Reading a minibinder interface, mutation by mutation

The surface this binder covers belongs to a helix-turn-helix transcriptional regulator from Paenibacillaceae. It combines a leucine-rich helical stretch near the N-terminus with a C-terminal region where hydrophobic patches lie among lysines and arginines.

Target sequence: MIGRARYAPETVKDWTLKLLLDLKLKLHSLHSIRPSYSAESLHKELVDIYSLSELGAWLKGHLERIAALTEAGSGASRRTEVAEACRYVSLRLHTRISLDEAAGHLHLNPSYFSRLFKKETGMTFIEYITRMKMERAKELLDGTRHSVGEIGEMLGYDNQSYFIKTFKGYTGATPMEYRR

Starting three-helix binder: SPVDEEDLDFYIELMAEFSNDLKELDKLEEAAEALGSDSLKTQVENLMDAILAAIDALDGILNGGDEESYPKLEEAAEEIEEASEEVEEAAAAL

The predicted pose of the binder on its target:
């Protein structure tokens, strides 16, 4: 059984408790911003905020894999639904794309769609939309004279600060820095 | 309605952290399957669903915030707490 991962129950228990502690701390932090969310114990820890990953190649590989599976045509309707979701996104980058609207287009329950998309692609639907819009933003910055604000609006961002921060998180540079 | 600049950074980071938690939960689900624990696997899936709901609500807040996004985030946070308790119980039973 070479290469097979083995999980000791005690290791899984310890890992589970660490993960749940981290989640509890995040919820506690959320409550400190908006007290109406839930009142619990007041302990708060600093959390390292560097958790972003910048990998455009990963997205390309997933799209190619999805396309290959759909072309193989072996009757996996879940892969067809994911391929249609990706197409839906690619045709609507100029809008705010909501999970509910995309699921409705596919005639799927939103919770089911969200889980299906994550399972088949390895990323959340929101992360996928963001990556597609950020790649389009790079093209608009390179190929047009539109202002940063105009590009954000063209990609369905109502909040320019959110667009700028998202672009910086994705590329490592603000839109203005990128355009230089 | 516009989000305060200070809260914007917090919500962006929280959404990124929840996305990372989903990656860790994928690994935990694999471990649960390898150990043959249908209970742990089911509860991990429920926790992931709650976190996905939180991510959707955070996106709603960040993209110009419809009035429903804040109550959705509150509900998702409660679901995360509840599902976390069930995951803890299932893991303890290993």
């Amino acid at each position: 059984m070479i290469g097979r991962a083995r999980y000791a129950p005690e290791t899984v228990k310890d890992w589970t408790l660490k993960l749940l502690l981290d989640l509890k701390l995040k919820l506690h932090s959320l409550h400190s911003i908006r007290p109406s969310y839930s009142a619990e114990s007041l302990h708060k820890e600093l959390v390292d905020i560097y958790s972003l990953s910048e990998l455009g190649a990963w997205l390309k590989g997933h799209l190619e894999r999805i396309a290959a599976l759909t072309e193989a045509g072996s009757g996996a309707s879940r892969r067809t639904e994911v391929a249609e979701a990706c197409r839906y996104v690619s045709l609507r980058l100029h809008t705010r794309i909501s999970l509910d609207e995309a699921a409705g287009h596919l005639h799927l329950n939103p919770s089911y769609f969200s889980r299906l998309f994550k399972k088949e692609t390895g990323m959340t639907f929101i992360e996928y939309i963001t990556r597609m819009k950020m790649e389009r933003a790079k093209e608009l910055l390179d190929g047009t004279r539109h202002s940063v604000g105009e590009i954000g609006e063209m990609l369905g961002y109502d909040n320019q600060s959110y667009f700028i921060k998202t672009f910086k998180g994705y590329t490592g540079a603000t839109p203005m820095e990128y355009r230089r | 309605s516009p989000v305060d600049e200070e809260d914007l950074d917090f919500y962006i980071e929280l959404m990124a952290e929840f996305s990372n938690d989903l990656k860790e939960l994928d690994k935990l689900e694999e471990a649960a399957e390898a150990l043959g624990s249908d209970s742990l696997k089911t509860q991990v899936e429920n926790l992931m669903d709650a976190i996905l709901a939180a991510i959707d609500a955070l996106d709603g807040i960040l993209n110009g915030g419809d009035e429903e996004s804040y109550p959705k985030l509150e509900e998702a946070a409660e679901e995360i707490e509840e599902a976390s308790e069930e995951v803890e119980e299932a893991a303890a039973a290993l």

All structures and binding outcomes here are computed predictions, untested by experiment.

Initially, binder helix 1 runs from target Y162 and K165 to the leucine-rich stretch, which helix 3 also touches. Helix 2 crosses target R115, I126 and R96. Mutations always refer to the binder.

Design 1 makes L52F in helix 2, where leucine touches target T124, and D66E at a loop position without a steady contact. The way I see it, the pair is a non-event for predicted binding. The phenylalanine lies against target S114, R115 and K118, and the glutamate forms a salt bridge with target R96. Losses elsewhere may offset these gains. The starting design stays.

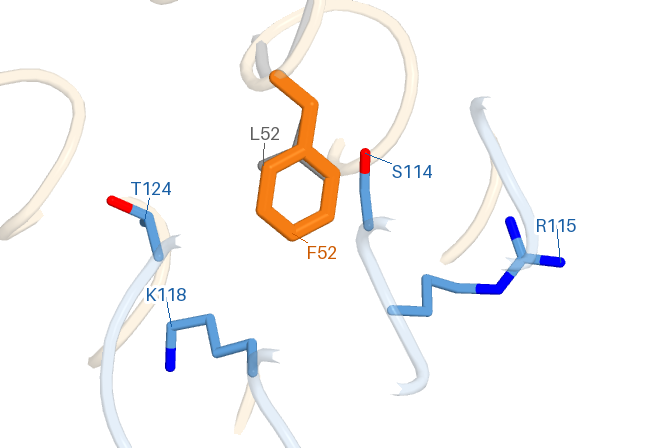
L52F near target S114, R115, K118 and T124, with the old side chain gray, the new one orange and target residues blue. Dashes in these pictures mark polar contacts in a single prediction; the text goes by what most predictions agree on, which may be fewer bonds.

Design 2 makes L62M and N63M in helix 2 and L94M at the C-terminus. The old residues touch, respectively, target Y162, R96 with Y162, and V12 with K13. Compared with the start, this binder shows a predicted gain in affinity and becomes the best design so far. The pose shifts: binder M62 keeps its partner, and M94 meets target P9 and V12. Binder M63 adds packing against target G156 and Y157, plus backbone-to-backbone hydrogen bonds with D158 and N159. A flexible, nonpolar side chain may seat it against that target loop, though no mutation is tested alone.

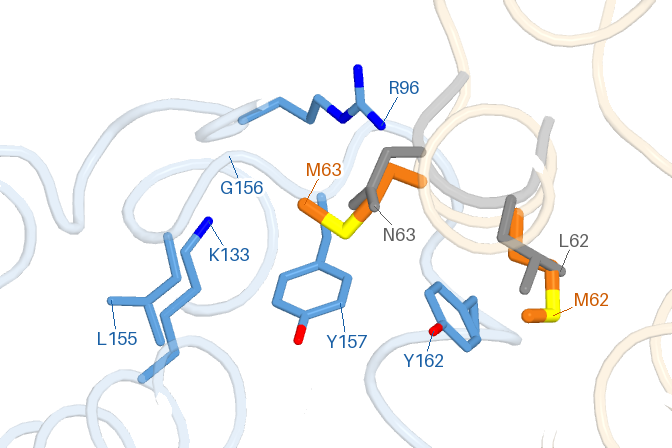
N63M and L62M near target R96, G156, Y157 and Y162.

Design 3 makes A16M, at a position with no steady partner, L47M, beside target L23, and M63I, against that same loop. As for this trio, modelled binding is essentially unaffected, and it is not kept. Binder M47 adds target L20, while I63 preserves the packing and backbone bonds, suggesting that either hydrophobic side chain suits position 63.

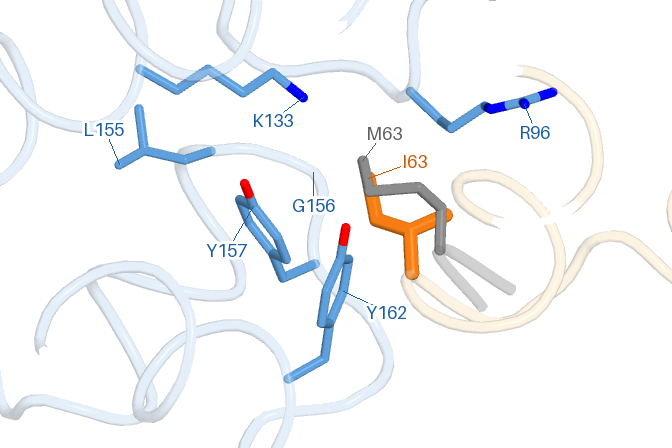
M63I near target R96, G156, Y157 and Y162.

Design 4 makes F10Y, M62I and E88L. The phenylalanine touches target L30 and I33, the methionine Y162, and the glutamate L17 and L20. My reading of the prediction is that these mutations greatly weaken binding, and they are dropped. No reliable pose emerges, so contacts cannot explain the loss.

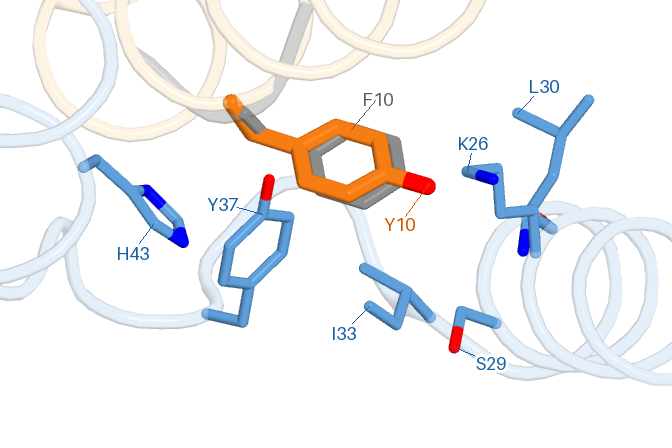
F10Y laid onto the earlier pose, near target S29, L30 and I33.

Design 5 makes F10I, again at target L30 and I33, and D59I. This helix 2 aspartate pairs with target R96, touches I126 and hydrogen-bonds to Y162. As I see it, the result is a large loss for predicted binding, and neither mutation stays. The binder cannot be placed confidently. Isoleucine cannot supply the aspartate's polar bonds, which is one possible cause.

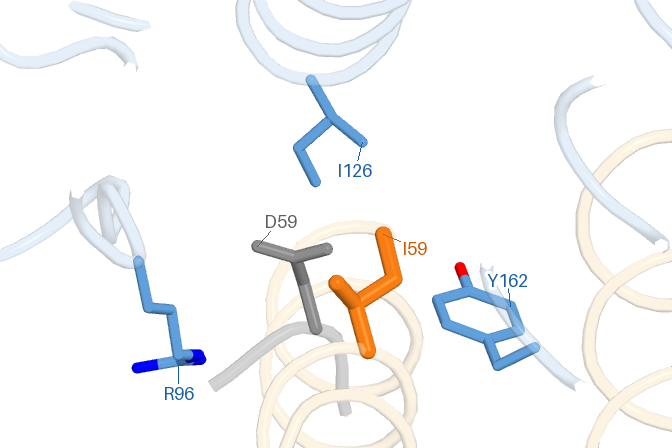
D59I near target R96, I126 and Y162.

Design 6 makes L14G, D26Q and D59Y. The leucine rests on target K26 and L30, while the aspartates pair with target K118 and R96, respectively. Against the best design so far, this binder shows a computed loss of affinity and is set aside. In a shifted pose, the glycine and glutamine only graze the target, and the tyrosine retains just target I126. Lost packing and salt bridges plausibly share the blame.

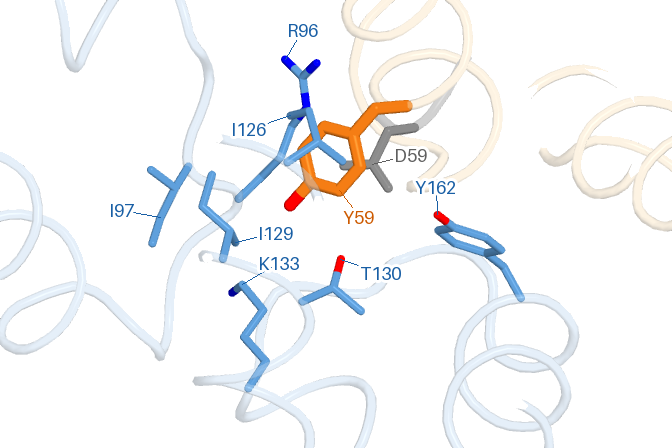
D59Y near target R96, I126 and Y162.

Design 7 makes L14D, at target K26 and L30, E30V, in light contact with target Y7, and D56M, whose aspartate bonds to target R96 and the L99 backbone. With these three, predicted binding suffers, and none is kept. The pose moves, binder D14 pairs with target R34, and the valine remains peripheral. The methionine touches target L99 and I126 without the polar bonds, probably a poor trade.

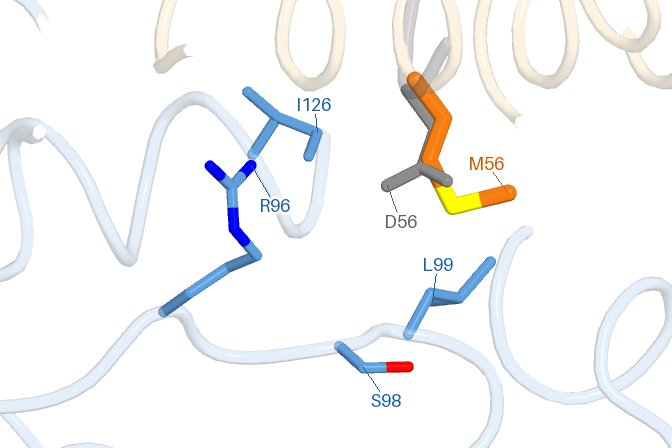
D56M near target R96, L99 and I126.

Design 8 makes E13D, E17D and N20E in helix 1. Only position 17 has a steady partner, target K26. My expectation from the modelling is that binding is about unchanged, so the best design so far stands. Binder D17 adds a backbone hydrogen bond to that lysine. The other two still lack steady contacts, which may explain their tolerance.

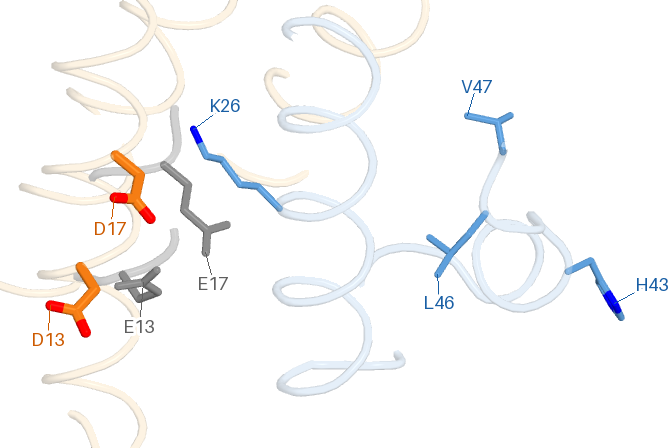
E17D and E13D, with target K26, H43, L46 and V47.

Design 9 applies L52F and D66E to design 2, where the leucine touches target S114 and T124 and the aspartate already pairs with target R96. The way I see it, this is a gain for predicted binding, and both carry forward. As the pose shifts, the glutamate keeps the salt bridge and the phenylalanine adds target R115 and K118, whose long aliphatic stems can support a ring. The same pair is neutral in design 1, so its value appears to depend on the mutations from design 2.

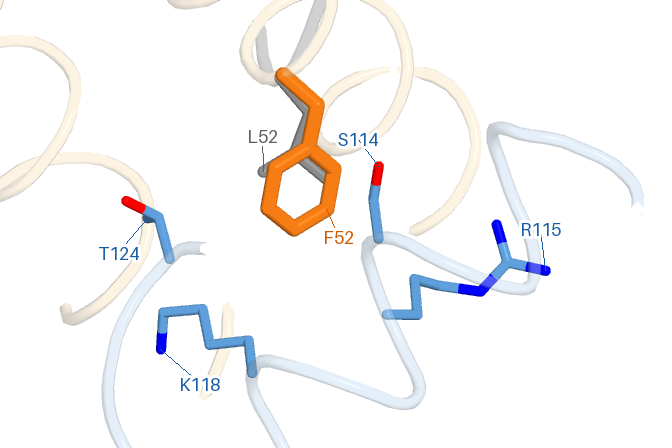
L52F near target S114, R115, K118 and T124.

Design 10 makes L8W, E24K and M63G. The leucine sits against target S161, Y162 and K165, the glutamate brushes target W15 and L19, and the methionine lies along the target loop. Relative to the best design so far, predicted affinity falls sharply, and the set is discarded. Without a dependable pose, crowding by tryptophan and lost packing with glycine remain guesses.

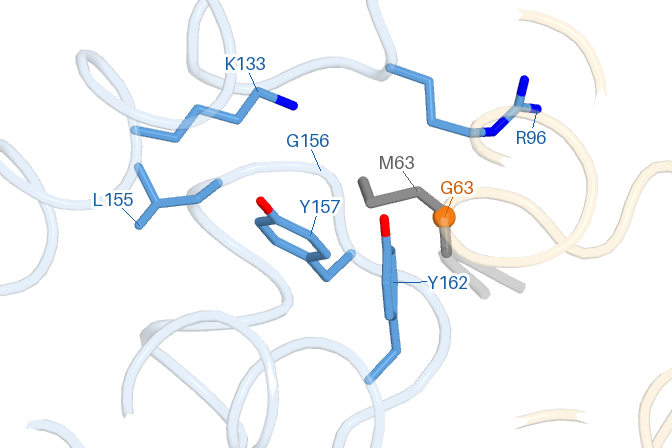
M63G near target R96, G156, Y157 and Y162.

Design 11 makes D21E, G60E and E88W. The aspartate touches target L23 and pairs with K26, the glycine grazes target R96, and the glutamate lies on target L17 and L20. On the matter of these mutations, modelled binding suffers, and they are dropped. In a shifted pose, binder E21 pairs with target K24 and E60 gains nothing. The tryptophan covers target K26, S29, L30 and I33, while binder F10 loses the latter three, suggesting competition for one patch.

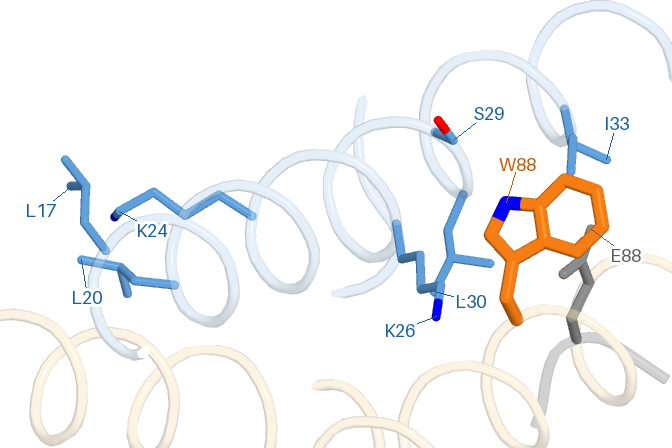
E88W, with target L17, L20, K26, S29, L30 and I33.

Design 12 makes K27I, at target W15, N46K, without a steady partner, and I55M, at target I126. My reading is that they strengthen predicted binding, giving a new best design so far. Local contacts do not explain it: the methionine merely brushes target I126, and the others touch nothing steadily. The gain may come from a changed pose, in which binder F10 moves to target K13 and L17, and binder V3 makes a backbone hydrogen bond to target N159.

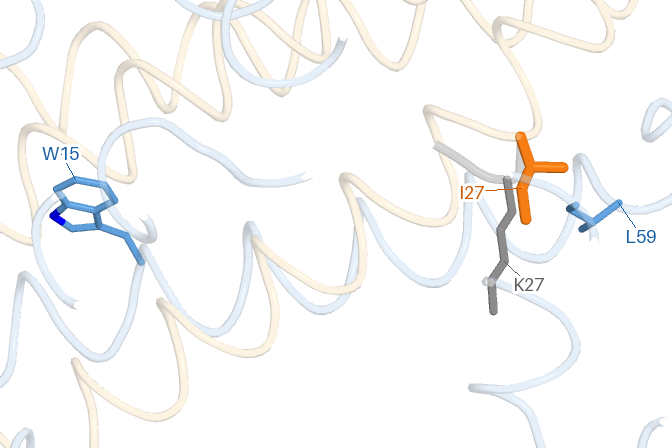
K27I, with target W15 and L59.

Design 13 makes D4E, without a steady contact, D7A, whose aspartate pairs with target K13 near the like-charged E10, and L35A, lightly touching target I33. To me this is a non-event for computed binding, and it is not adopted. Binder A7 only grazes target P9, and the other two have no steady partner. Losing an attraction and a repulsion together may cancel out.

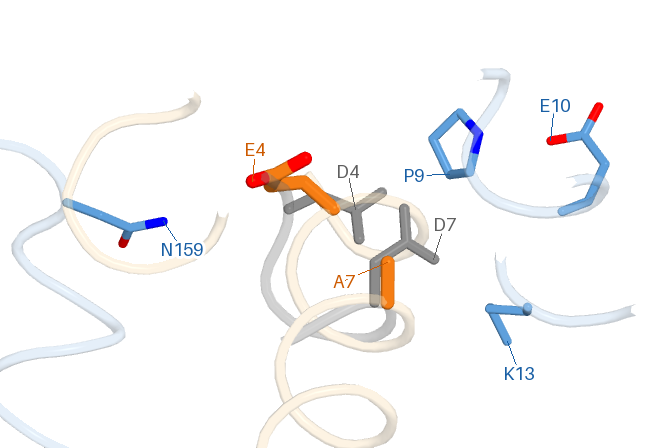
D7A and D4E, with target P9, E10, K13 and N159.

Design 14 makes L8F, F10A and E17H. The leucine touches target S161, Y162 and K165, the phenylalanine K13 and L17, and the glutamate L20 and, through a salt bridge, K24. Compared with the best design so far, this binder shows a large predicted loss of affinity and is rejected. Binder F8 adds target N159, but the pose shifts, taking the alanine to target I33 and the histidine to K26. Helix 1 has probably lost important anchors.

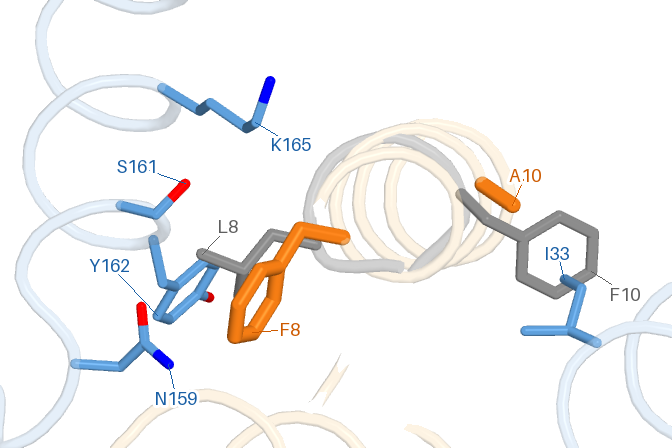
L8F and F10A, with the old binder laid onto the new pose, near target I33, N159, Y162 and K165.

Design 15 makes Y11L, at target V12 and K13, and L28Q, at target I33. As for this pair, predicted binding is little affected, and neither is kept. The new leucine loses steady contact while the glutamine meets target L30 and R34, perhaps an even exchange.

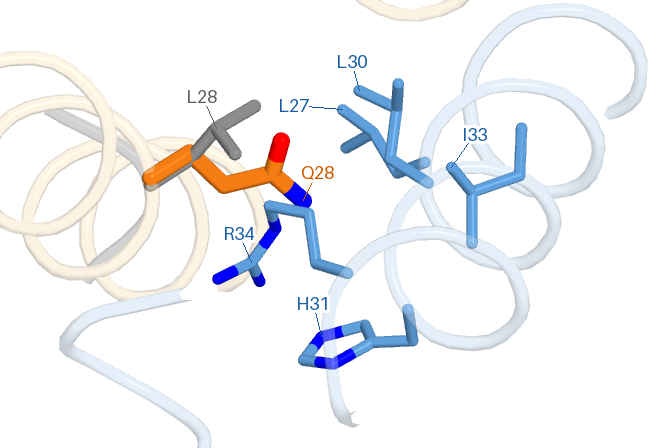
L28Q near target L30, I33 and R34.

The overall best is design 12, carrying K27I, N46K, L52F, I55M, L62M, N63M, D66E and L94M. Its interface is confidently modelled, and it is predicted to bind far better than the start.

Final sequence: SPVDEEDLDFYIELMAEFSNDLKELDILEEAAEALGSDSLKTQVEKLMDAIFAAMDALDGIMMGGEEESYPKLEEAAEEIEEASEEVEEAAAAM

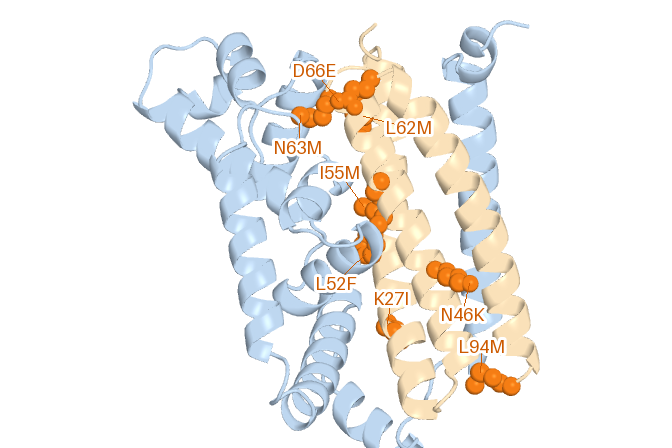
The final complex, with the target pale blue, the binder pale orange and mutated side chains as orange spheres.

The predictions favor methionine or isoleucine at binder position 63, against the target loop around Y157. Alongside the added methionines, they favor phenylalanine at 52, against target R115 and K118, together with glutamate at 66. Acidic residues at binder 56, 59 and 66 surround target R96. On helix 1, they favor leucine at 8 against target Y162, phenylalanine at 10 and leucine at 14 along the leucine-rich stretch, and acids facing target K24, K118 and K165.

They disfavor replacing binder L8, F10 or L14, removing the charge at 56 or 59, glycine at 63, and bulky hydrophobic residues at 88, though each warning rests on mutations made in groups. Because the pose can move, a mutation that is neutral in one background is worth testing again in another.